Target, the tRNA 5-methylaminomethyl-2-thiouridine synthase TusB from Pseudohongiella nitratireducens: MTTLHMIASSAHSRDGMADCLALLSPGDGVVLMEEGVLALSRPGLEILQLLAEKLGTSDALYYMQDDLLARGLSAPPDWQGIDMNRLVELHCQHDKSLTWY

Starting binder, a 125-residue nanobody (VHH): QVQLQESGGGLVQAGGSLRLSCAASGHTSSIHIMGWFRQAPGKEREFVGAILWSGGVTSYADSVKDRFTISRDNAKNTVYLEMNNLKPEDTAVYYCAAKPEIRLGHVIVFKNHYWGQGTQVTVSS

Residues are numbered sequentially along each chain, not by an antibody scheme. The site lay mainly on a target helix spanning M84 to Q93, a loop at H94 and D95, and a strand leading from K96 to the terminal Y101. The binder met the helix with CDR1, CDR2 and framework residues F37 and F47, while its CDR3 ran alongside the strand and paired with it backbone to backbone.

All structures and outcomes were computed from predicted interfaces, not measured. Each candidate was made from the incumbent, the best design so far, and compared with it.

## Candidate 1: S59D

Binder S59, in CDR2, hydrogen-bonded to the backbone of target N85 and rested against N85 and V88. After S59D, the predicted interface was less stable, and the starting design remained the incumbent. The variant could not be placed reliably, so its contacts were unknown. A negative charge may have been unwelcome so close to the target helix and its acidic E89.

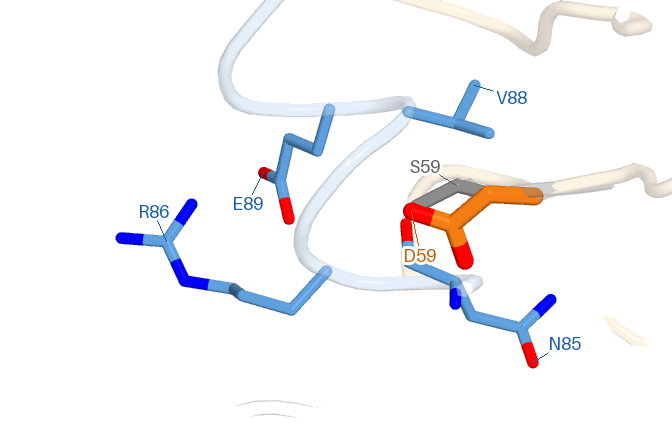
The S59D substitution is shown with the old side chain in gray, the new one in orange, and target N85, R86, V88 and E89 in blue. These views use one predicted model apiece and draw its polar contacts as dashes; only those that persist from model to model count as bonds in the text.

## Candidate 2: V57I

V57I enlarged a CDR2 residue that lay against target M84 and N85. Predicted binding was on a par with the incumbent, and the substitution was not kept. Isoleucine touched the same residues, suggesting that its extra carbon found little more to bury.

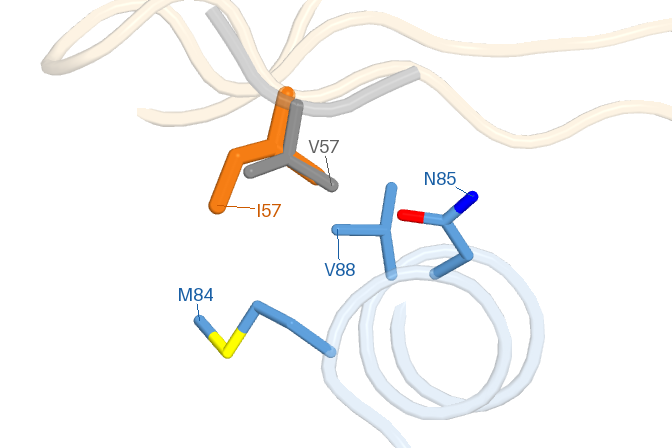
V57I is shown beside target M84, N85 and V88.

## Candidate 3: I33L

Binder I33, in CDR1, contacted target H91. I33L was predicted to be neutral for binding and was not adopted. Leucine reached target C92 as well as H91. Hydrogen bonds appeared from binder H32 to target H91 and from binder H106 to target R14, while the backbone of binder T58 lost its bond to target N85. These changes may have offset one another.

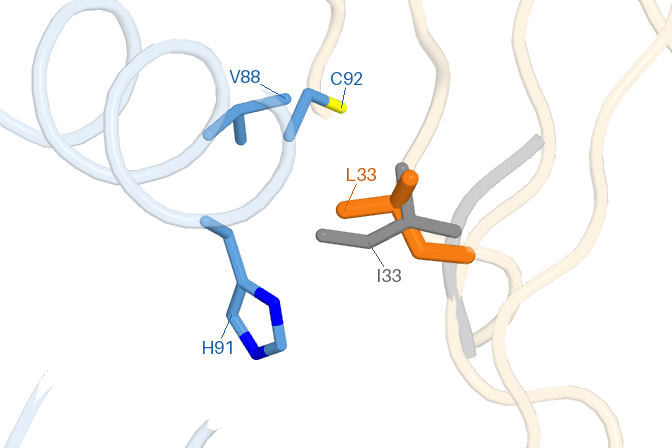
I33L is shown with target V88, H91 and C92.

## Candidate 4: K99R and N112E

Both substitutions fell in CDR3, where K99 hydrogen-bonded to the backbone of target H91 and H94, and the backbone of N112 paired with that of target D95. With K99R and N112E together, the modelled interaction was undermined, and the incumbent stood. No dependable structure emerged to explain the loss or assign it to either change.

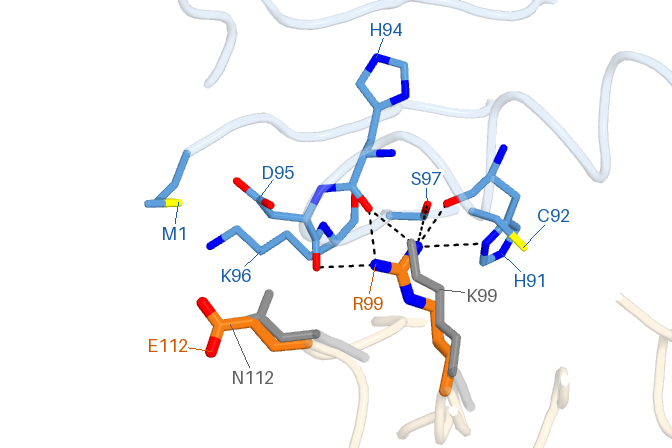
K99R and N112E are shown with target residues including M1, H91, H94 and D95.

## Candidate 5: I33F and L52I

Binder I33 leaned on target H91, while L52, in CDR2, only grazed target M84 and V88. The variant carrying I33F and L52I showed poorer predicted binding and was dropped. Its position on the target was uncertain. The bulky ring or the shifted branch point might have disturbed the fit against the helix.

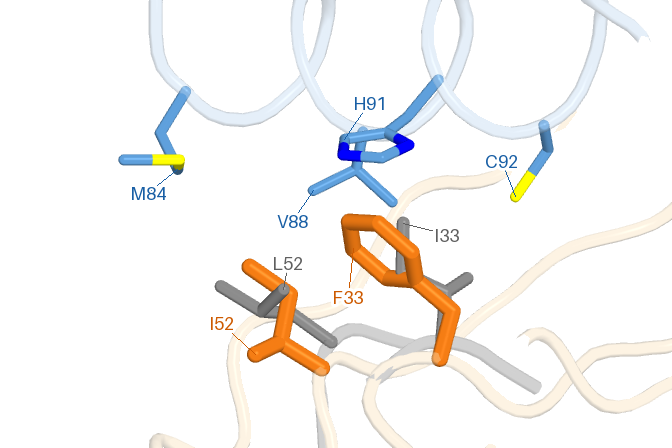
I33F and L52I are shown near target M84, V88, H91 and C92.

## Candidate 6: G105M and I108Q

In CDR3, the G105 backbone hydrogen-bonded to target Y101, and I108 lay against Y101 while pairing with the backbone of target T99. After G105M and I108Q, the interface was predicted to be less stable, and neither was retained. There was no trustworthy model of the complex. Loss of glycine's flexibility and loss of a nonpolar partner for the tyrosine ring were both possible causes.

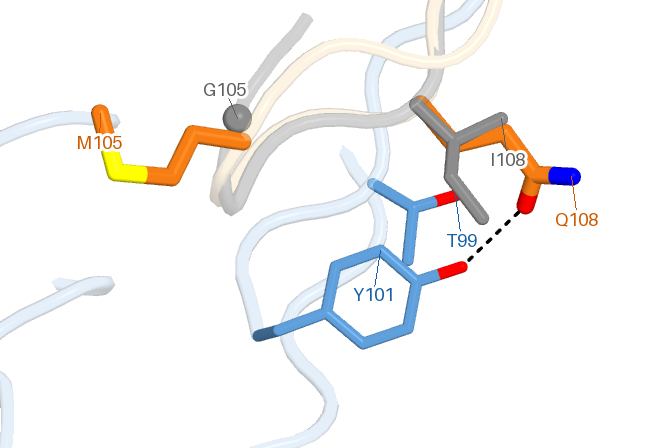
I108Q and G105M are shown with target T99 and Y101.

## Candidate 7: L52M

L52M placed a longer, more flexible side chain where the binder's leucine had only brushed target M84 and V88. The computed result was parity with the incumbent, so leucine stayed. Methionine made fuller contact with both residues, and binder H106 gained a hydrogen bond to target R14. The contacts did not explain why this brought no advantage.

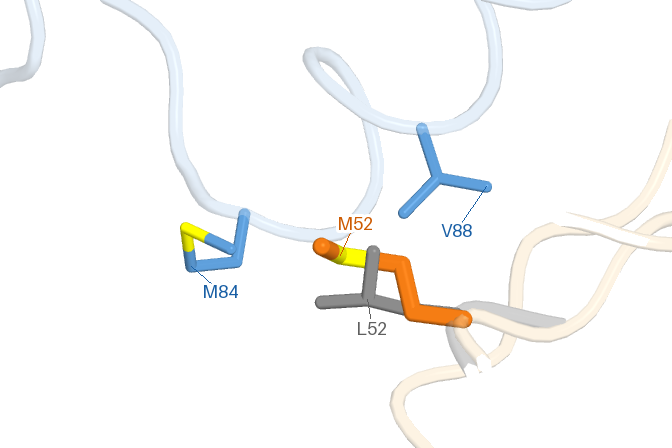
L52M is shown next to target M84 and V88.

## Candidate 8: S59Y and V109T

Binder S59 engaged target N85 and V88, while V109, in CDR3, sat against target K96 and L98. Together, S59Y and V109T were predicted to be detrimental to binding and were discarded. The binding geometry was unresolved. Tyrosine may have crowded the helix, or threonine's hydroxyl may have been a poor match for the nonpolar target L98.

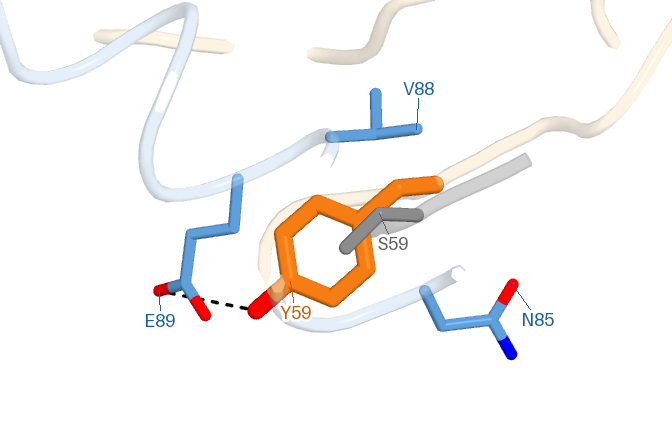
S59Y is shown with target N85, V88 and E89.

## Candidate 9: S59E and K99Y

Both original side chains hydrogen-bonded to the target backbone, binder S59 at N85 and binder K99 at H91 and H94. S59E with K99Y weakened the modelled interaction, leaving the incumbent in place. No reliable contacts could be read. Glutamate may have shared aspartate's difficulty at position 59, and tyrosine may have been unable to replace lysine's charged donor group.

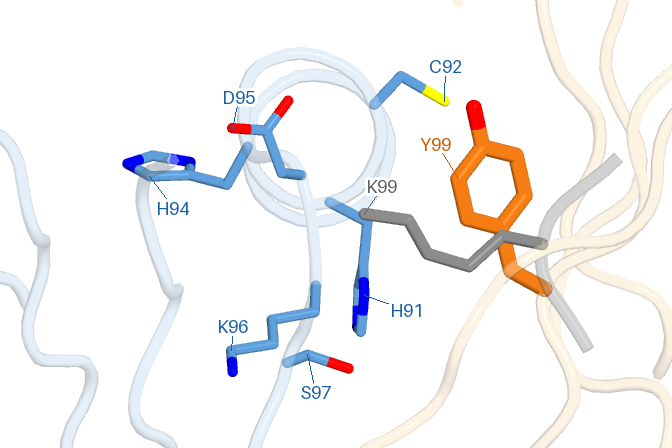
K99Y is shown among target H91, C92 and H94 through S97.

## Candidate 10: R103D and K111P

These CDR3 positions had only marginal contacts, R103 with target Y101 and K111 with target D95. The variant carrying R103D and K111P showed far better predicted binding and became the incumbent.

Binder D103 lay against target Y101 and hydrogen-bonded to it, whereas P111 only skimmed target D95 and K96. Binder K99 now rested on target H91 and exchanged its bond to the H91 backbone for a bond to the D95 backbone. Binder V109 lost contact with target K96. Aspartate plausibly secured the target's terminal tyrosine, and proline may have stiffened CDR3 in a useful shape, but this candidate could not separate their contributions.

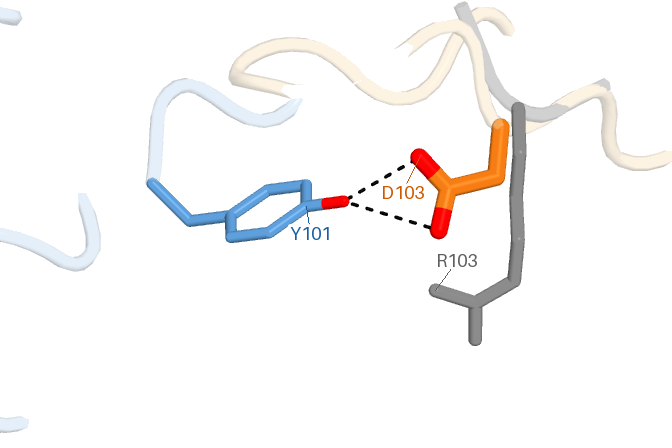
R103D is shown beside target Y101.

## Candidate 11: H106N

In the new incumbent, CDR3 residue H106 touched and hydrogen-bonded to target R14, and its backbone paired with target Y101. After H106N, the predicted interface was less stable, and histidine was kept. Asparagine preserved the backbone pairing but lost the R14 contacts, and binder D103 lost its hold on target Y101. Either loss could have contributed.

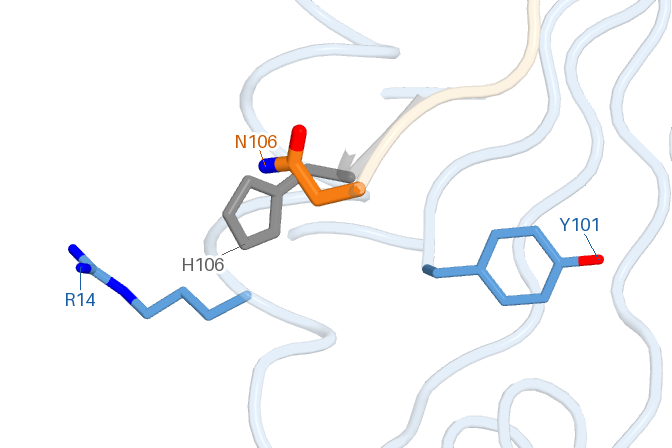
H106N is shown with target R14 and Y101.

## Candidate 12: P111Q

P111Q replaced the binder proline that lightly touched target D95 and K96. For predicted binding, the result was a large loss, and proline stayed. Glutamine still grazed target D95, but binder K99 returned to bonding with the target backbone at H91 instead of D95. So large an effect from so slight a contact suggested that proline worked through loop shape, its ring restricting the backbone and helping to aim K99.

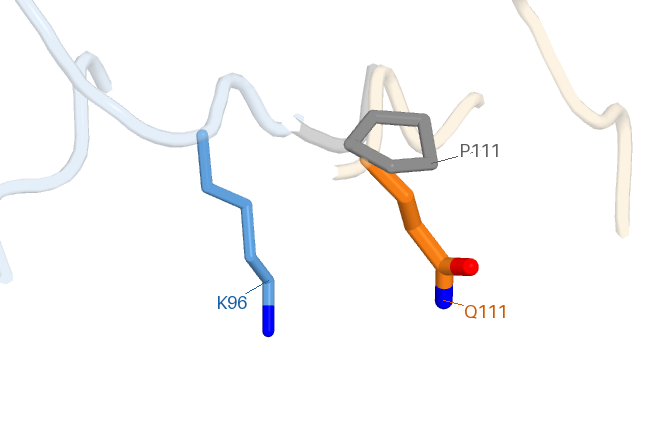
P111Q is shown near target K96.

## Candidate 13: S59Y

S59Y was now made alone, at a binder serine that bonded to the backbone of target N85 and touched N85, V88 and E89. It was predicted to be detrimental to binding and was rejected. Tyrosine contacted target M84, N85 and V88 but lacked serine's hydrogen bond. Binder I33 lost contact with target H91, as did binder V57 with target M84 and N85. New hydrogen bonds from binder Y60 to target N85 and binder H113 to target C92 apparently did not compensate. The large ring probably displaced its neighbors from the helix.

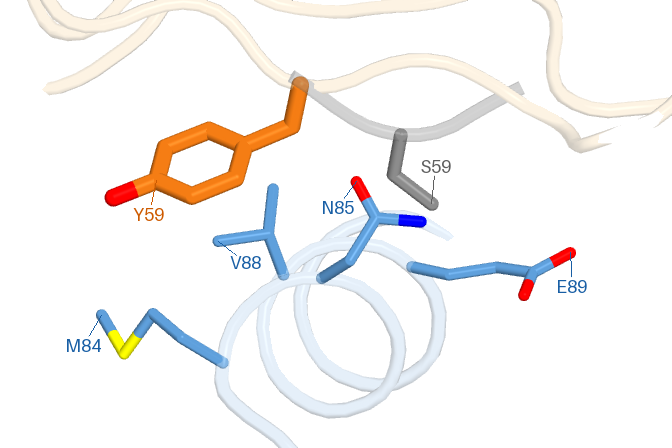
S59Y is shown against target M84, N85, V88 and E89.

## Candidate 14: K99R

Binder K99 rested on target H91 and bonded to the backbone of H94 and D95. K99R reinforced the modelled interaction and was carried forward. Arginine bonded to the target backbone at H91, H94 and D95 together and touched H91 and K96, although binder V57 lost contact with target N85. Its broad guanidinium group could plausibly span backbone oxygens that lysine had reached only in turn.

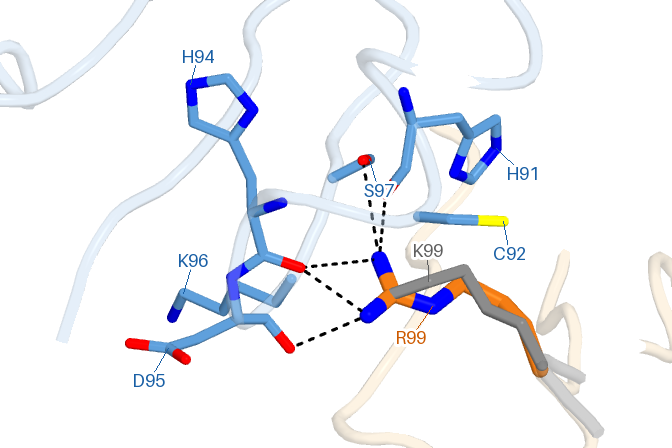
K99R is shown with target H91, C92 and H94 through S97.

## Candidate 15: N112E

By this stage, binder N112 made only glancing contact with target D95 and K96. The N112E variant showed better predicted binding and became the incumbent. The longer glutamate reached target M1, where it may also have been attracted to the positively charged amino terminus.

K99R and N112E had thus each helped, although the pair had hurt the starting design in candidate 4. The backgrounds differed only by R103D and K111P, which may have arranged CDR3 to accommodate them.

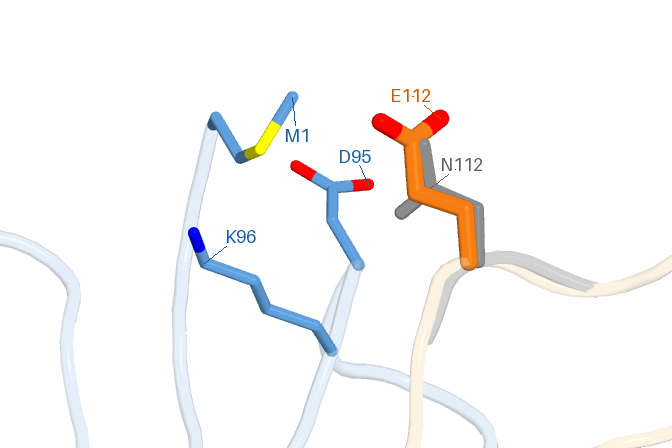
N112E is shown near target M1, D95 and K96.

## Candidate 16: V57P and I108G

Binder V57 touched target M84, and binder I108 lay against target Y101 while pairing with the T99 backbone. After V57P and I108G, the predicted interface was far less stable, and both were discarded. Proline still touched target M84, and glycine kept the backbone pairing but left no side chain to meet Y101. Contacts along the helix also shifted, with binder H32 leaving target H91 and binder I33 moving from target C92 to V88. Removing isoleucine's nonpolar bulk was a plausible cause, though proline may also have distorted CDR2.

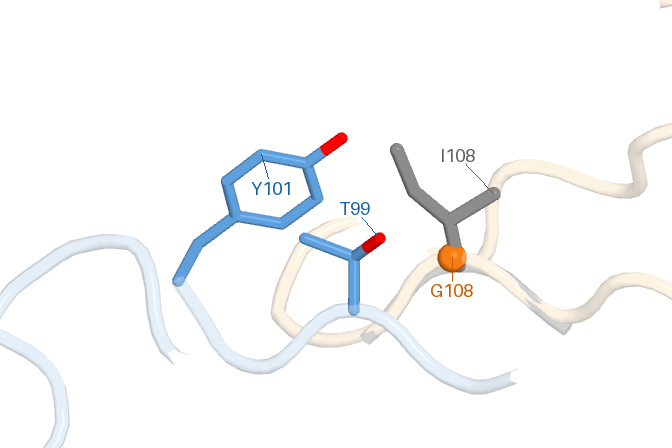
I108G is shown with target T99 and Y101.

## Candidate 17: H106G

Binder H106 now engaged the target only through backbone pairing with Y101. Predicted binding of the H106G variant matched the incumbent, which was retained. Glycine kept the pairing and added a further backbone hydrogen bond to target Y101. Unlike H106N, this substitution had no contact with target R14 to lose and left the contacts of binder D103 intact, which may explain the different outcome.

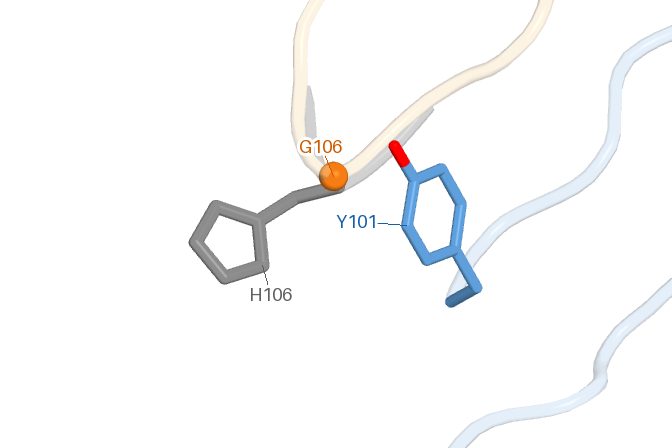
H106G is shown beside target Y101.

## Candidate 18: S59T

S59T added a methyl group to the binder serine that bonded to the backbone of target N85 and touched N85 and V88. It was predicted to be neutral for binding and was not adopted. Threonine kept those contacts and reached target E89, with minor shifts at binder I33 and V57. As the only replacement tolerated here, it pointed to a preference for a small, uncharged side chain with a hydroxyl.

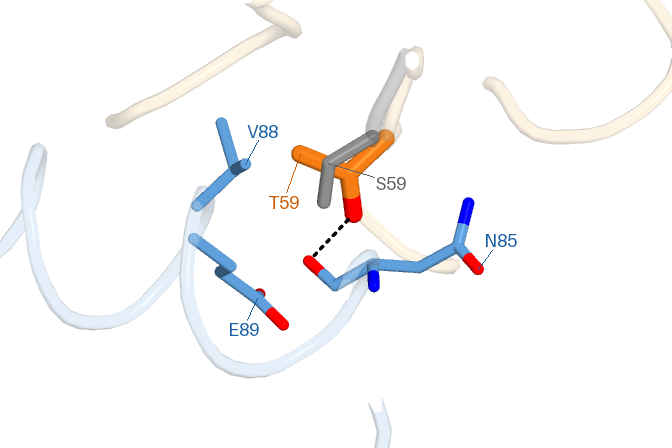
S59T is shown with target N85, V88 and E89.

## Candidate 19: R99Q

Binder R99 lay against target H91 and bonded to the backbone of H91, H94 and D95. R99Q severely undermined the modelled interaction, and arginine stayed. Glutamine hydrogen-bonded only to target H91. Binder H32 and I33 lost contacts with the helix, and binder D103 lost its bond to target Y101. The shorter, neutral amide probably could not bridge the backbone oxygens at the helix end, where a positive charge is generally favorable.

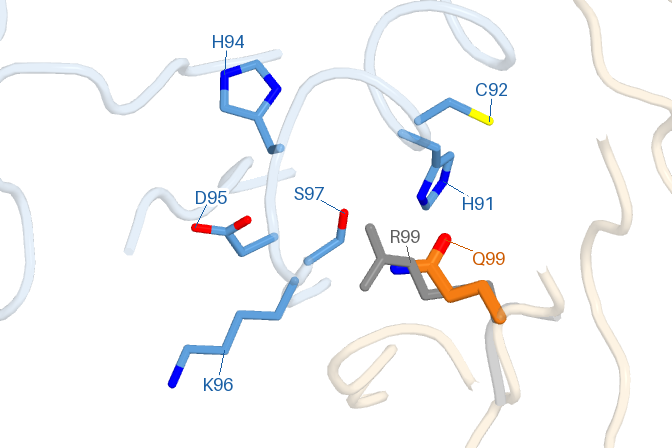
R99Q is shown among target H91, C92 and H94 through S97.

## The final design and the target's preferences

The best design was candidate 15, carrying K99R, R103D, K111P and N112E, all in CDR3. It was predicted to bind far better than the starting design, and its interface was modelled with confidence.

Final sequence: QVQLQESGGGLVQAGGSLRLSCAASGHTSSIHIMGWFRQAPGKEREFVGAILWSGGVTSYADSVKDRFTISRDNAKNTVYLEMNNLKPEDTAVYYCAARPEIDLGHVIVFPEHYWGQGTQVTVSS

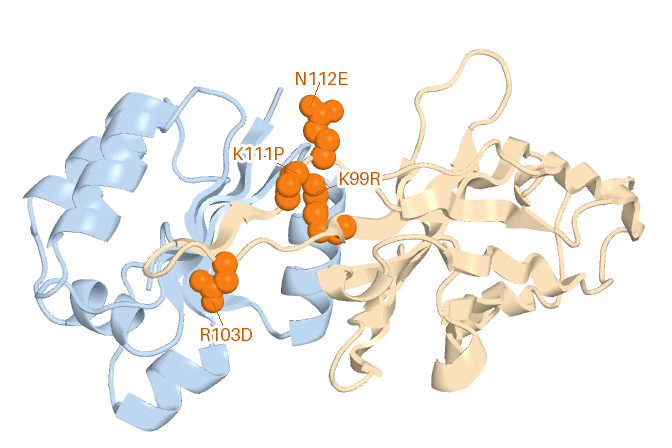
The whole final complex is shown with the target in pale blue, the binder in pale orange, and side chains that differ from the start as orange spheres.

The predictions favored a CDR3 that paired with the target's terminal strand through the backbones of binder positions 106, 108 and 110. Its nonpolar V107, I108, V109 and F110 covered target M6, H91, L98, W100 and Y101. Arginine was preferred at binder position 99, bonding to the backbone where the target helix ended, and proline at 111, probably to shape the loop. Aspartate at 103 engaged target Y101, though its benefit was never isolated, and glutamate at 112 reached target M1. The gains from binder R99 and E112 appeared only with D103 and P111 already present.

Along the target helix, the predictions favored serine or threonine at binder position 59, amid nonpolar contacts from I33, V57 and the unvaried F37 and F47. Conservative single changes at binder positions 33, 52 and 57 gained nothing. The predictions argued against acidic or bulky residues at 59, glutamine at 99 or 111, and asparagine at 106, where glycine was tolerated in a later background. Less certainly, because they came in pairs, they also disfavored phenylalanine at 33, isoleucine at 52, proline at 57, tyrosine at 99, methionine at 105, and loss of the nonpolar side chains at 108 and 109.